User: The target is a GGDEF domain-containing protein from Ilumatobacter, possibly just one domain of it.

Target sequence: MAISFRRTKKSDENSMVDRVTGAFNRRQLDIDLAAGVDSSGLPTATLQIEIDGFHRFGKRRDEVSADEVLERVAWVVMATVRTTDVVYRHWHSSFCVLLPATTSVDAKAVAERIRSNIESTPLLAGTNVTVSVGVAVGGDSEPVRETAHRAGAALASVPGSGGNIVVHD

Starting binder: MSKEEERKELRELLKELFEEIAEGDGDQFIELMLLAKKFVNAGISEDETKELFSEVFEEVNPKNKEEILKEFLKYMEEEKKLQ

Modelled complex:
């Protein structure tokens, strides 16, 4: 009847990290959204990033796999943000970024820098990847999970026929 | 990519999402919105969506499946208005 303690996996060194991209994984994102981020009384911003047209990679030309696209996008994002910023693979073709102590102006600038750096970083000759980014900045006493939700809603407002754009809440 | 191949990929994404919902761990609001957007962009109709949901449900039985479909169709309609 009583449920015994669930066995903790002892050797799972990658329990926090997505194996494909090296970004933090979805489990770690959920933990951090629930716990909140210490920004020393300053706003926390959240970016939701979606790779435009991701379904097209790895299927038609055999030059670049879907995993290679994910790895490269994640690398550009991680190289663009500060060491205090945290990058997660959220789901399939999307990433989430938590930006502690980041104002609206700075969050918009970081989002545009991510979009621009990815656009200008080719994966293969003649082909570029682009992303779309939803931006939200935390309000007073707002849980970071709600800020992340607003960034996702901003991203969802981008028409499916569009892309390569930053959208603010 | 052919429309048939894109449907197969979207079906697998739907299955993965249902598996996440069935585990009961979190909030899949953003994932539902993003997937609904992909369905609209792929030209998948409301009727085709209901068929795909029915097929995947036989493999994965998430809680509140009827509410999930209703919300998904709502997001699809919202995306169509943006286009």
């Amino acid at each position: 009847m009583a449920i015994s303690f669930r066995r903790t996996k002892k050797s799972d060194e990658n329990s926090m990290v997505d194996r494909v991209t090296g970004a933090f994984n979805r489990r770690q994102l959920d933990i951090d959204l629930a716990a909140g981020v210490d920004s020393s009384g300053l706003p926390t911003a959240t970016l939701q990033i979606e790779i435009d047209g991701f379904h097209r990679f790895g299927k038609r030309r055999d030059e670049v796999s879907a995993d290679e696209v994910l790895e490269r996008v994640a690398w550009v994002v991680m190289a663009t943000v500060r060491t205090t910023d945290v990058v997660y693979r959220h789901w399939h073709s999307s990433f989430c970024v938590l930006l502690p102590a980041t104002t609206s102006v700075d969050a918009k600038a970081v989002a545009e820098r991510i979009r621009s750096n990815i656009e200008s970083t080719p994966l293969l000759a003649g082909t570029n990847v682009t992303v779309s980014v939803g931006v939200a900045v935390g309000g007073d006493s707002e849980p970071v999970r709600e800020t992340a939700h607003r960034a996702g809603a901003a991203l969802a407002s981008v028409p499916g026929s569009g892309g390569n754009i930053v959208v603010h809440d | 990519m052919s429309k048939e191949e894109e449907r197969k990929e979207l079906r697998e994404l739907l299955k993965e999402l249902f598996e996440e919902i069935a585990e009961g761990d979190g909030d899949q609001f953003i994932e539902l919105m993003l997937l609904a957007k992909k369905f609209v962009n792929a030209g998948i109709s409301e009727d085709e969506t209901k068929e795909l949901f029915s097929e995947v449900f036989e493999e994965v039985n998430p809680k509140n499946k009827e509410e999930i479909l209703k919300e998904f169709l709502k997001y699809m309609e919202e995306e169509k208005k943006l286009q």

Advisor: All structures and binding changes here are computed predictions, with no measurement to confirm them.

User: Does isoleucine in place of the binder's Glu79, in helix 4, impair binding? The starting design has no reliable placement on the target, so Glu79 has no known contacts.

Advisor: No, predicted binding is about the same. The model still cannot place the binder, and the parent sequence stays.

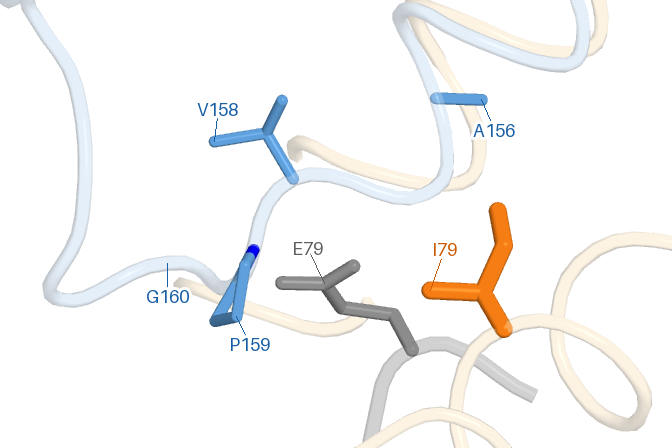
Isoleucine in place of Glu79 near target Ala156 and Val158 to Gly160, with the old side chain gray, the new one orange and target residues blue. The close-ups each come from a single predicted structure, whose polar contacts are dashed; the text follows the consensus of the predictions, so the two can differ.

User: How does a variant with threonine in place of loop residue Ser2, valine in place of Ile30 in helix 2, and isoleucine and lysine in place of Leu52 and Glu58 in helix 3 stack up? None has defined contacts.

Advisor: Roughly level in the predictions. The binder's position remains uncertain, and none of the swaps is kept.

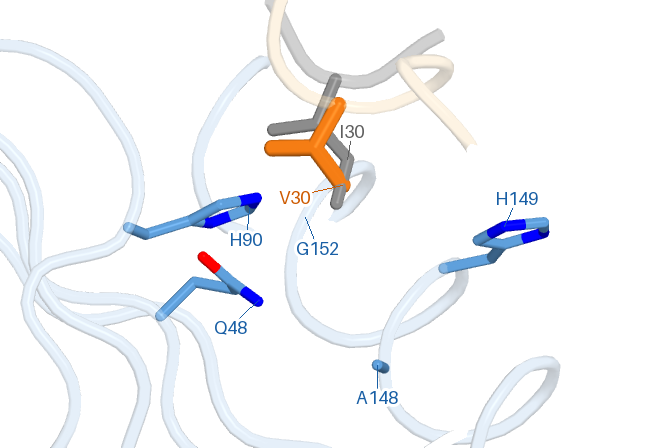
Valine in place of Ile30, with target Gln48, His90, His149 and Gly152.

User: Would the binder bind better or worse with leucine in place of Met33 in helix 2, and tyrosine and serine in place of Leu82 and Gln83 at the C-terminus? These too lack defined contacts.

Advisor: Neither, it should be similar. Leu33 is modelled against target Ala153, while the other two find no lasting partner. The parent sequence is unchanged.

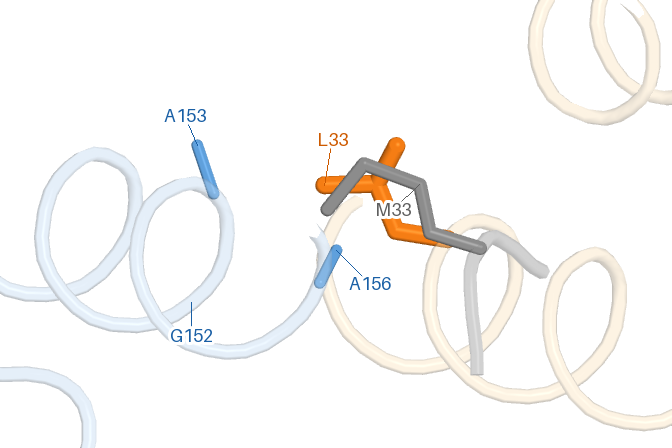
Leucine in place of Met33, with target Gly152, Ala153 and Ala156.

User: Does the target get a stronger partner with lysines in place of Glu6 in helix 1 and Asn41 in helix 2, glycine in place of Glu79 and methionine in place of Leu82, all without established contacts?

Advisor: No, a predicted equivalent. Lys41 hydrogen-bonds to the backbone of target Gly160 and Met82 rests on target Ser157, while Lys6 and Gly79 touch nothing consistently. The new contacts apparently add little, and the variant is set aside.

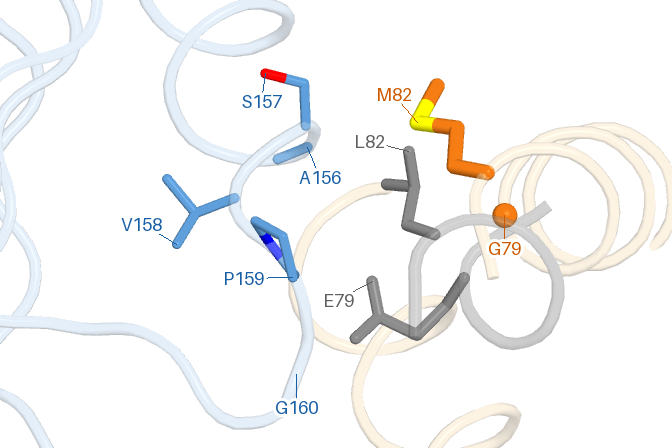
Methionine in place of Leu82 and glycine in place of Glu79, with target Ala156 to Gly160.

User: Is binding impaired by tyrosine in place of Glu9 in helix 1, plus valine in place of Ile30, serine in place of Glu31 and aspartate in place of Asn41? Again, their contacts are undefined.

Advisor: No, predicted binding improves greatly, and this becomes the parent sequence. Tyr9 lies against target His55 and His92, hydrogen-bonding to the latter. Val30 nestles among target Gln48, His90, His149 and Gly152. Ser31 hydrogen-bonds to target Arg26 and His90 and touches Trp91, while Asp41 meets target Gly160.

Small side chains at 30 and 31 may let helix 2 sit close, but no single swap can take the credit. Val30 brought no gain in different company earlier.

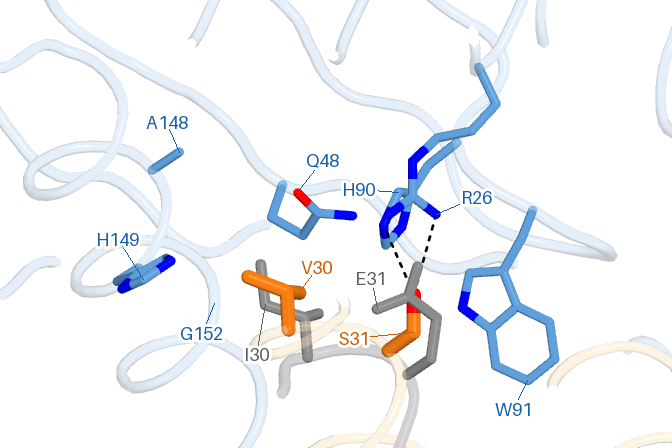
Valine in place of Ile30 and serine in place of Glu31, with target Arg26, Gln48, His90, Trp91 and His149.

User: How does a variant with arginines in place of Glu23 and Met76, tyrosine in place of Gln28 and serine in place of Met33 compare? Met33 covers target Gly152, Ala153 and Ala156, loop residue Gln28 grazes target Arg26, and the others have no regular contact.

Advisor: It is predicted to fall far behind, with no dependable binding position, and is dropped. Serine may be too small and polar to cover that glycine and alanine patch, though the other swaps could contribute.

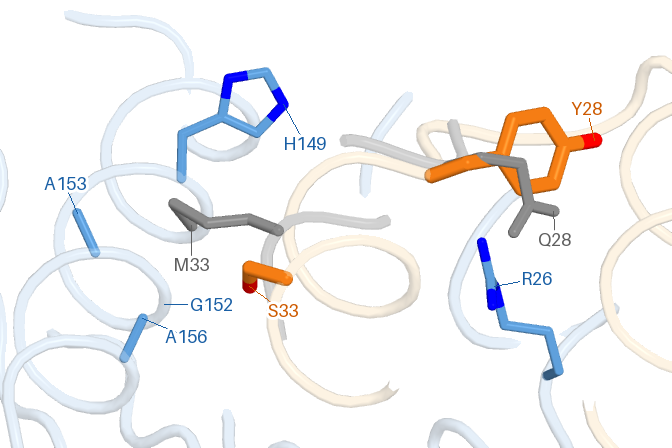
Serine in place of Met33 and tyrosine in place of Gln28, with target Arg26, Gly152, Ala153 and Ala156.

User: Is binding better or worse with leucine in place of Lys37? This helix 2 lysine leans on target Ala156 and hydrogen-bonds to the backbone of target Val158.

Advisor: Much worse, the model suggests, and it can no longer place the binder. Leucine is nonpolar like lysine's stem but lacks its amine, so the lost hydrogen bond is a likely cause. Lys37 stays.

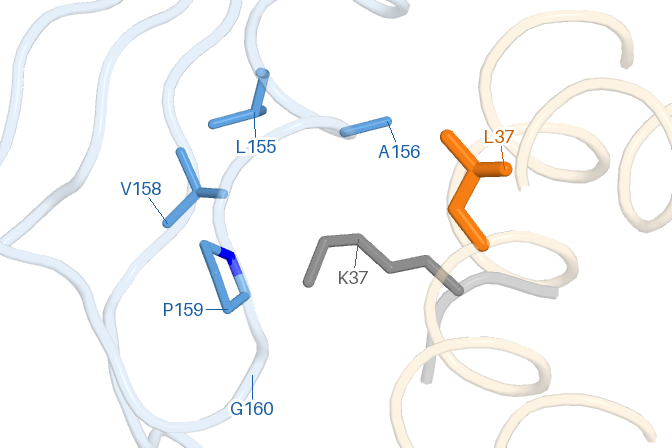
Leucine in place of Lys37, with target Leu155, Ala156 and Val158.

User: Do phenylalanines in place of Gln28 and Lys38, with leucine in place of Ser31, make a stronger partner? Gln28 brushes target Arg26, Ser31 bonds to target Arg26 and His90, and Lys38 in helix 2 forms a salt bridge with target Glu50.

Advisor: No, a far weaker one in the predictions, with no settled placement, so it is discarded. Nonpolar side chains cannot make the polar links at 31 and 38, and leucine may crowd serine's spot, but these effects cannot be separated.

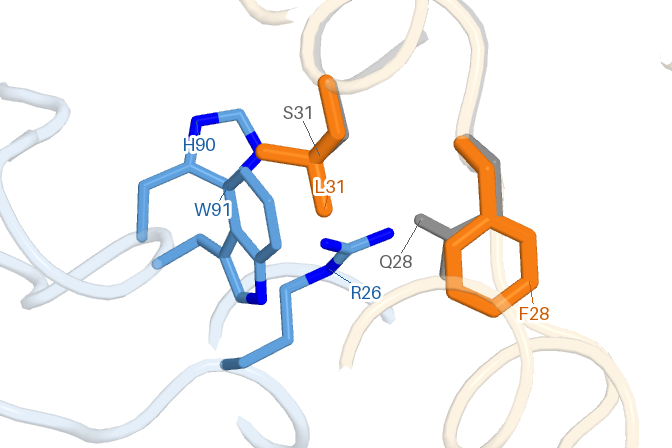
Leucine in place of Ser31 and phenylalanine in place of Gln28, with target Arg26, His90 and Trp91.

User: Does histidine in place of Lys38, the partner of target Glu50, impair binding?

Advisor: No, it improves predicted binding and joins the parent sequence. A hydrogen bond to Glu50 replaces the salt bridge. Perhaps the less flexible histidine costs less to hold in position, although the contacts alone do not explain the gain.

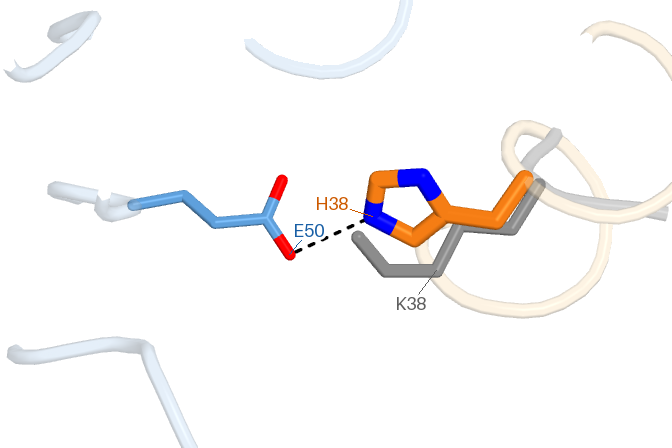
Histidine in place of Lys38, with target Glu50.

User: How does tyrosine in place of Gln28 stack up on its own? The glutamine only skims target Arg26.

Advisor: About level, by prediction. The ring rests against Arg26, but the binder's Met33 loses touch with target Ala156, which may offset that. The parent sequence keeps Gln28.

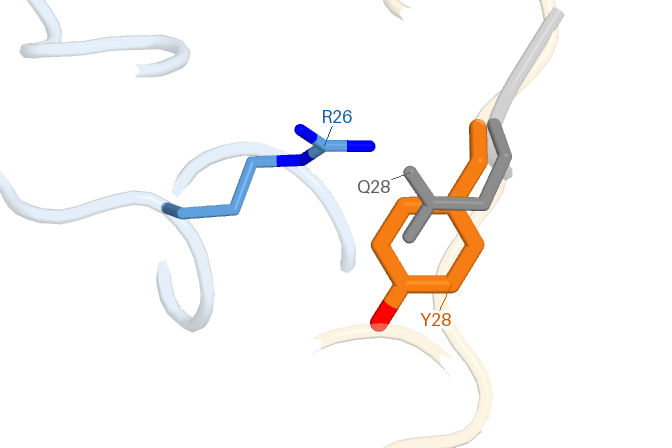
Tyrosine in place of Gln28, with target Arg26.

User: Would binding be better or worse with proline in place of Asp27, lysine in place of Gln28 and arginine in place of Phe29? Loop residue Asp27 has a salt bridge to target Arg145, a hydrogen bond to target His149 and a backbone bond to target Arg26. Gln28 grazes that Arg26, and Phe29 in helix 2 touches that His149.

Advisor: Far worse in the model, which finds no clear placement, so the swaps are not kept. Removing the acid and adding two positive charges near target arginines plausibly causes repulsion, and proline may also distort the loop.

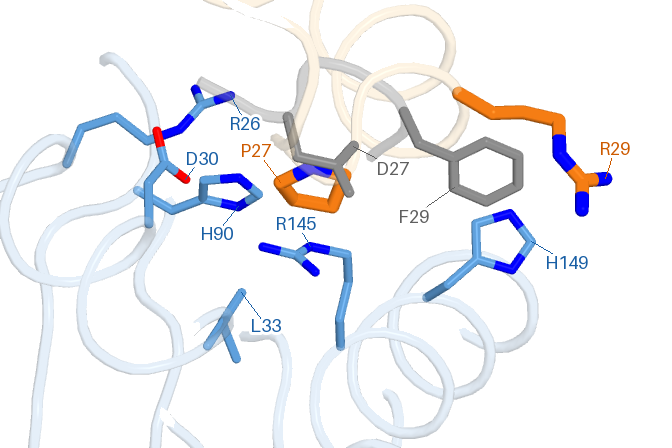
Proline in place of Asp27 and arginine in place of Phe29, with target Arg26, Asp30, Arg145 and His149.

User: Does valine in place of Ala22 give the target a stronger partner? This helix 1 alanine has no persistent target contact.

Advisor: No, the two are predicted to be equivalent. Valine does not engage the target either, which probably explains it. Ala22 remains.

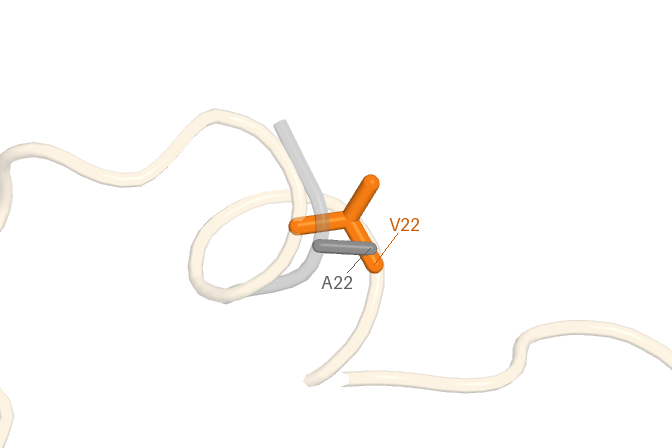
Valine in place of Ala22, with no target residue close enough to draw.

User: Is binding impaired by leucine in place of Glu16, asparagine in place of Val30 and glutamine in place of Asp41? Glu16 in helix 1 lightly touches target His92, Val30 sits among target Gln48, His90, His149 and Gly152, and Asp41 meets target Gly160.

Advisor: Yes, predicted binding is badly impaired and the placement becomes uncertain, so the parent sequence stands. Enclosing a polar amide in valine's snug site is a plausible cause, though that swap is not isolated.

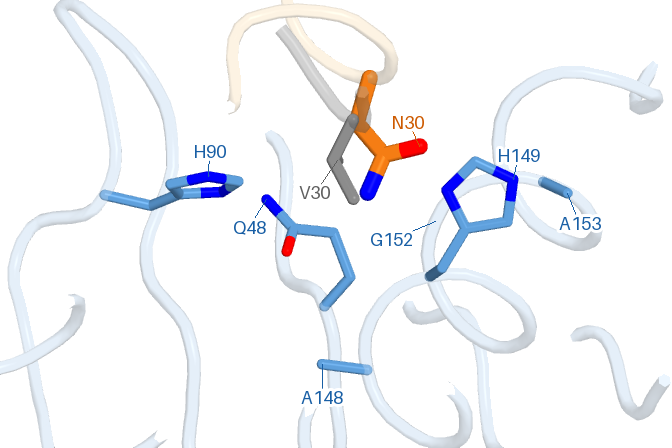
Asparagine in place of Val30, with target Gln48, His90, His149 and Gly152.

User: How does tryptophan in place of Lys37 compare? The lysine lies along target Ala156 and Val158, bonding to the latter's backbone.

Advisor: Far behind in the predictions, without a reliable placement, so lysine is retained. Both leucine and tryptophan fare poorly here, suggesting that the site needs a slender, flexible chain whose amine reaches the backbone.

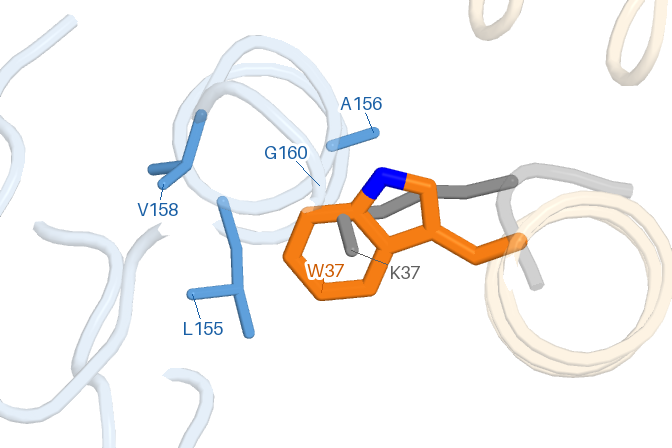
Tryptophan in place of Lys37, with target Leu155, Ala156, Val158 and Gly160.

User: Is binding better or worse with glutamate in place of Gly24, tyrosine in place of Gln28 and leucine in place of Tyr75? Gln28 brushes target Arg26, while Gly24 in the loop and Tyr75 in helix 4 have no stable target contacts.

Advisor: Better, as predicted by the model, and all three are kept. Glu24 forms a salt bridge with target Arg27 and Tyr28 rests on target Arg26, although the binder's Glu20 loses its salt bridge to Arg26. Leu75 stays off the interface. Since Tyr28 alone was level, the new charge pair is an appealing explanation, but Leu75 or the combination could matter.

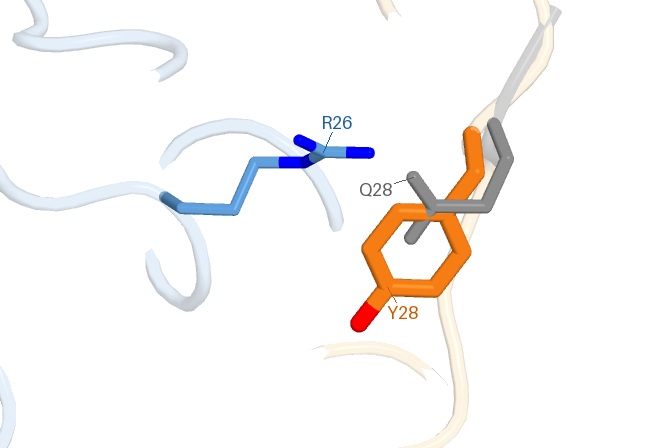
Tyrosine in place of Gln28, with target Arg26.

User: Which design is best overall?

Advisor: That last variant, which has a confidently modelled interface and is predicted to bind far better than the start.

Final binder: MSKEEERKYLRELLKELFEEIAEEDGDYFVSLMLLAKHFVDAGISEDETKELFSEVFEEVNPKNKEEILKEFLKLMEEEKKLQ

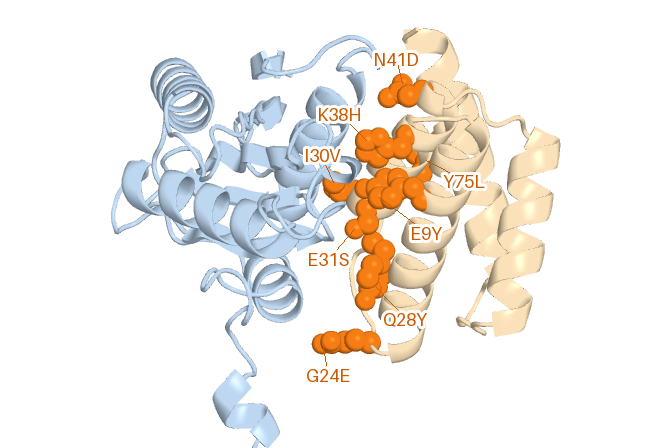
The final complex, with the target pale blue, the binder pale orange and side chains that differ from the start as orange spheres.

User: What does this target want from a binder?

Advisor: The predictions favor an interface carried by the binder's helix 2 and the loop before it. They favor a small nonpolar valine at 30, a small hydrogen-bonding serine at 31, and nonpolar side chains at 33 and 34 over the target helix from Gly152 to Ala156. Further along, they favor lysine at 37 for the backbone of target Val158, and histidine over lysine at 38 for target Glu50. Single swaps support these last two choices, while the rest come from contacts and grouped swaps.

In the loop, acids at 24 and 27 suit target Arg27 and Arg145, and an aromatic ring at 28 is tolerated. Around target His55, Trp91 and His92, the modelled partners include Tyr9 and leucines at 13, 17 and 35.

The predictions argue against leucine or tryptophan at 37. More tentatively, they disfavor proline or positive charges at 27 to 29, polar residues at 30 or 33, and large nonpolar ones at 31 or 38.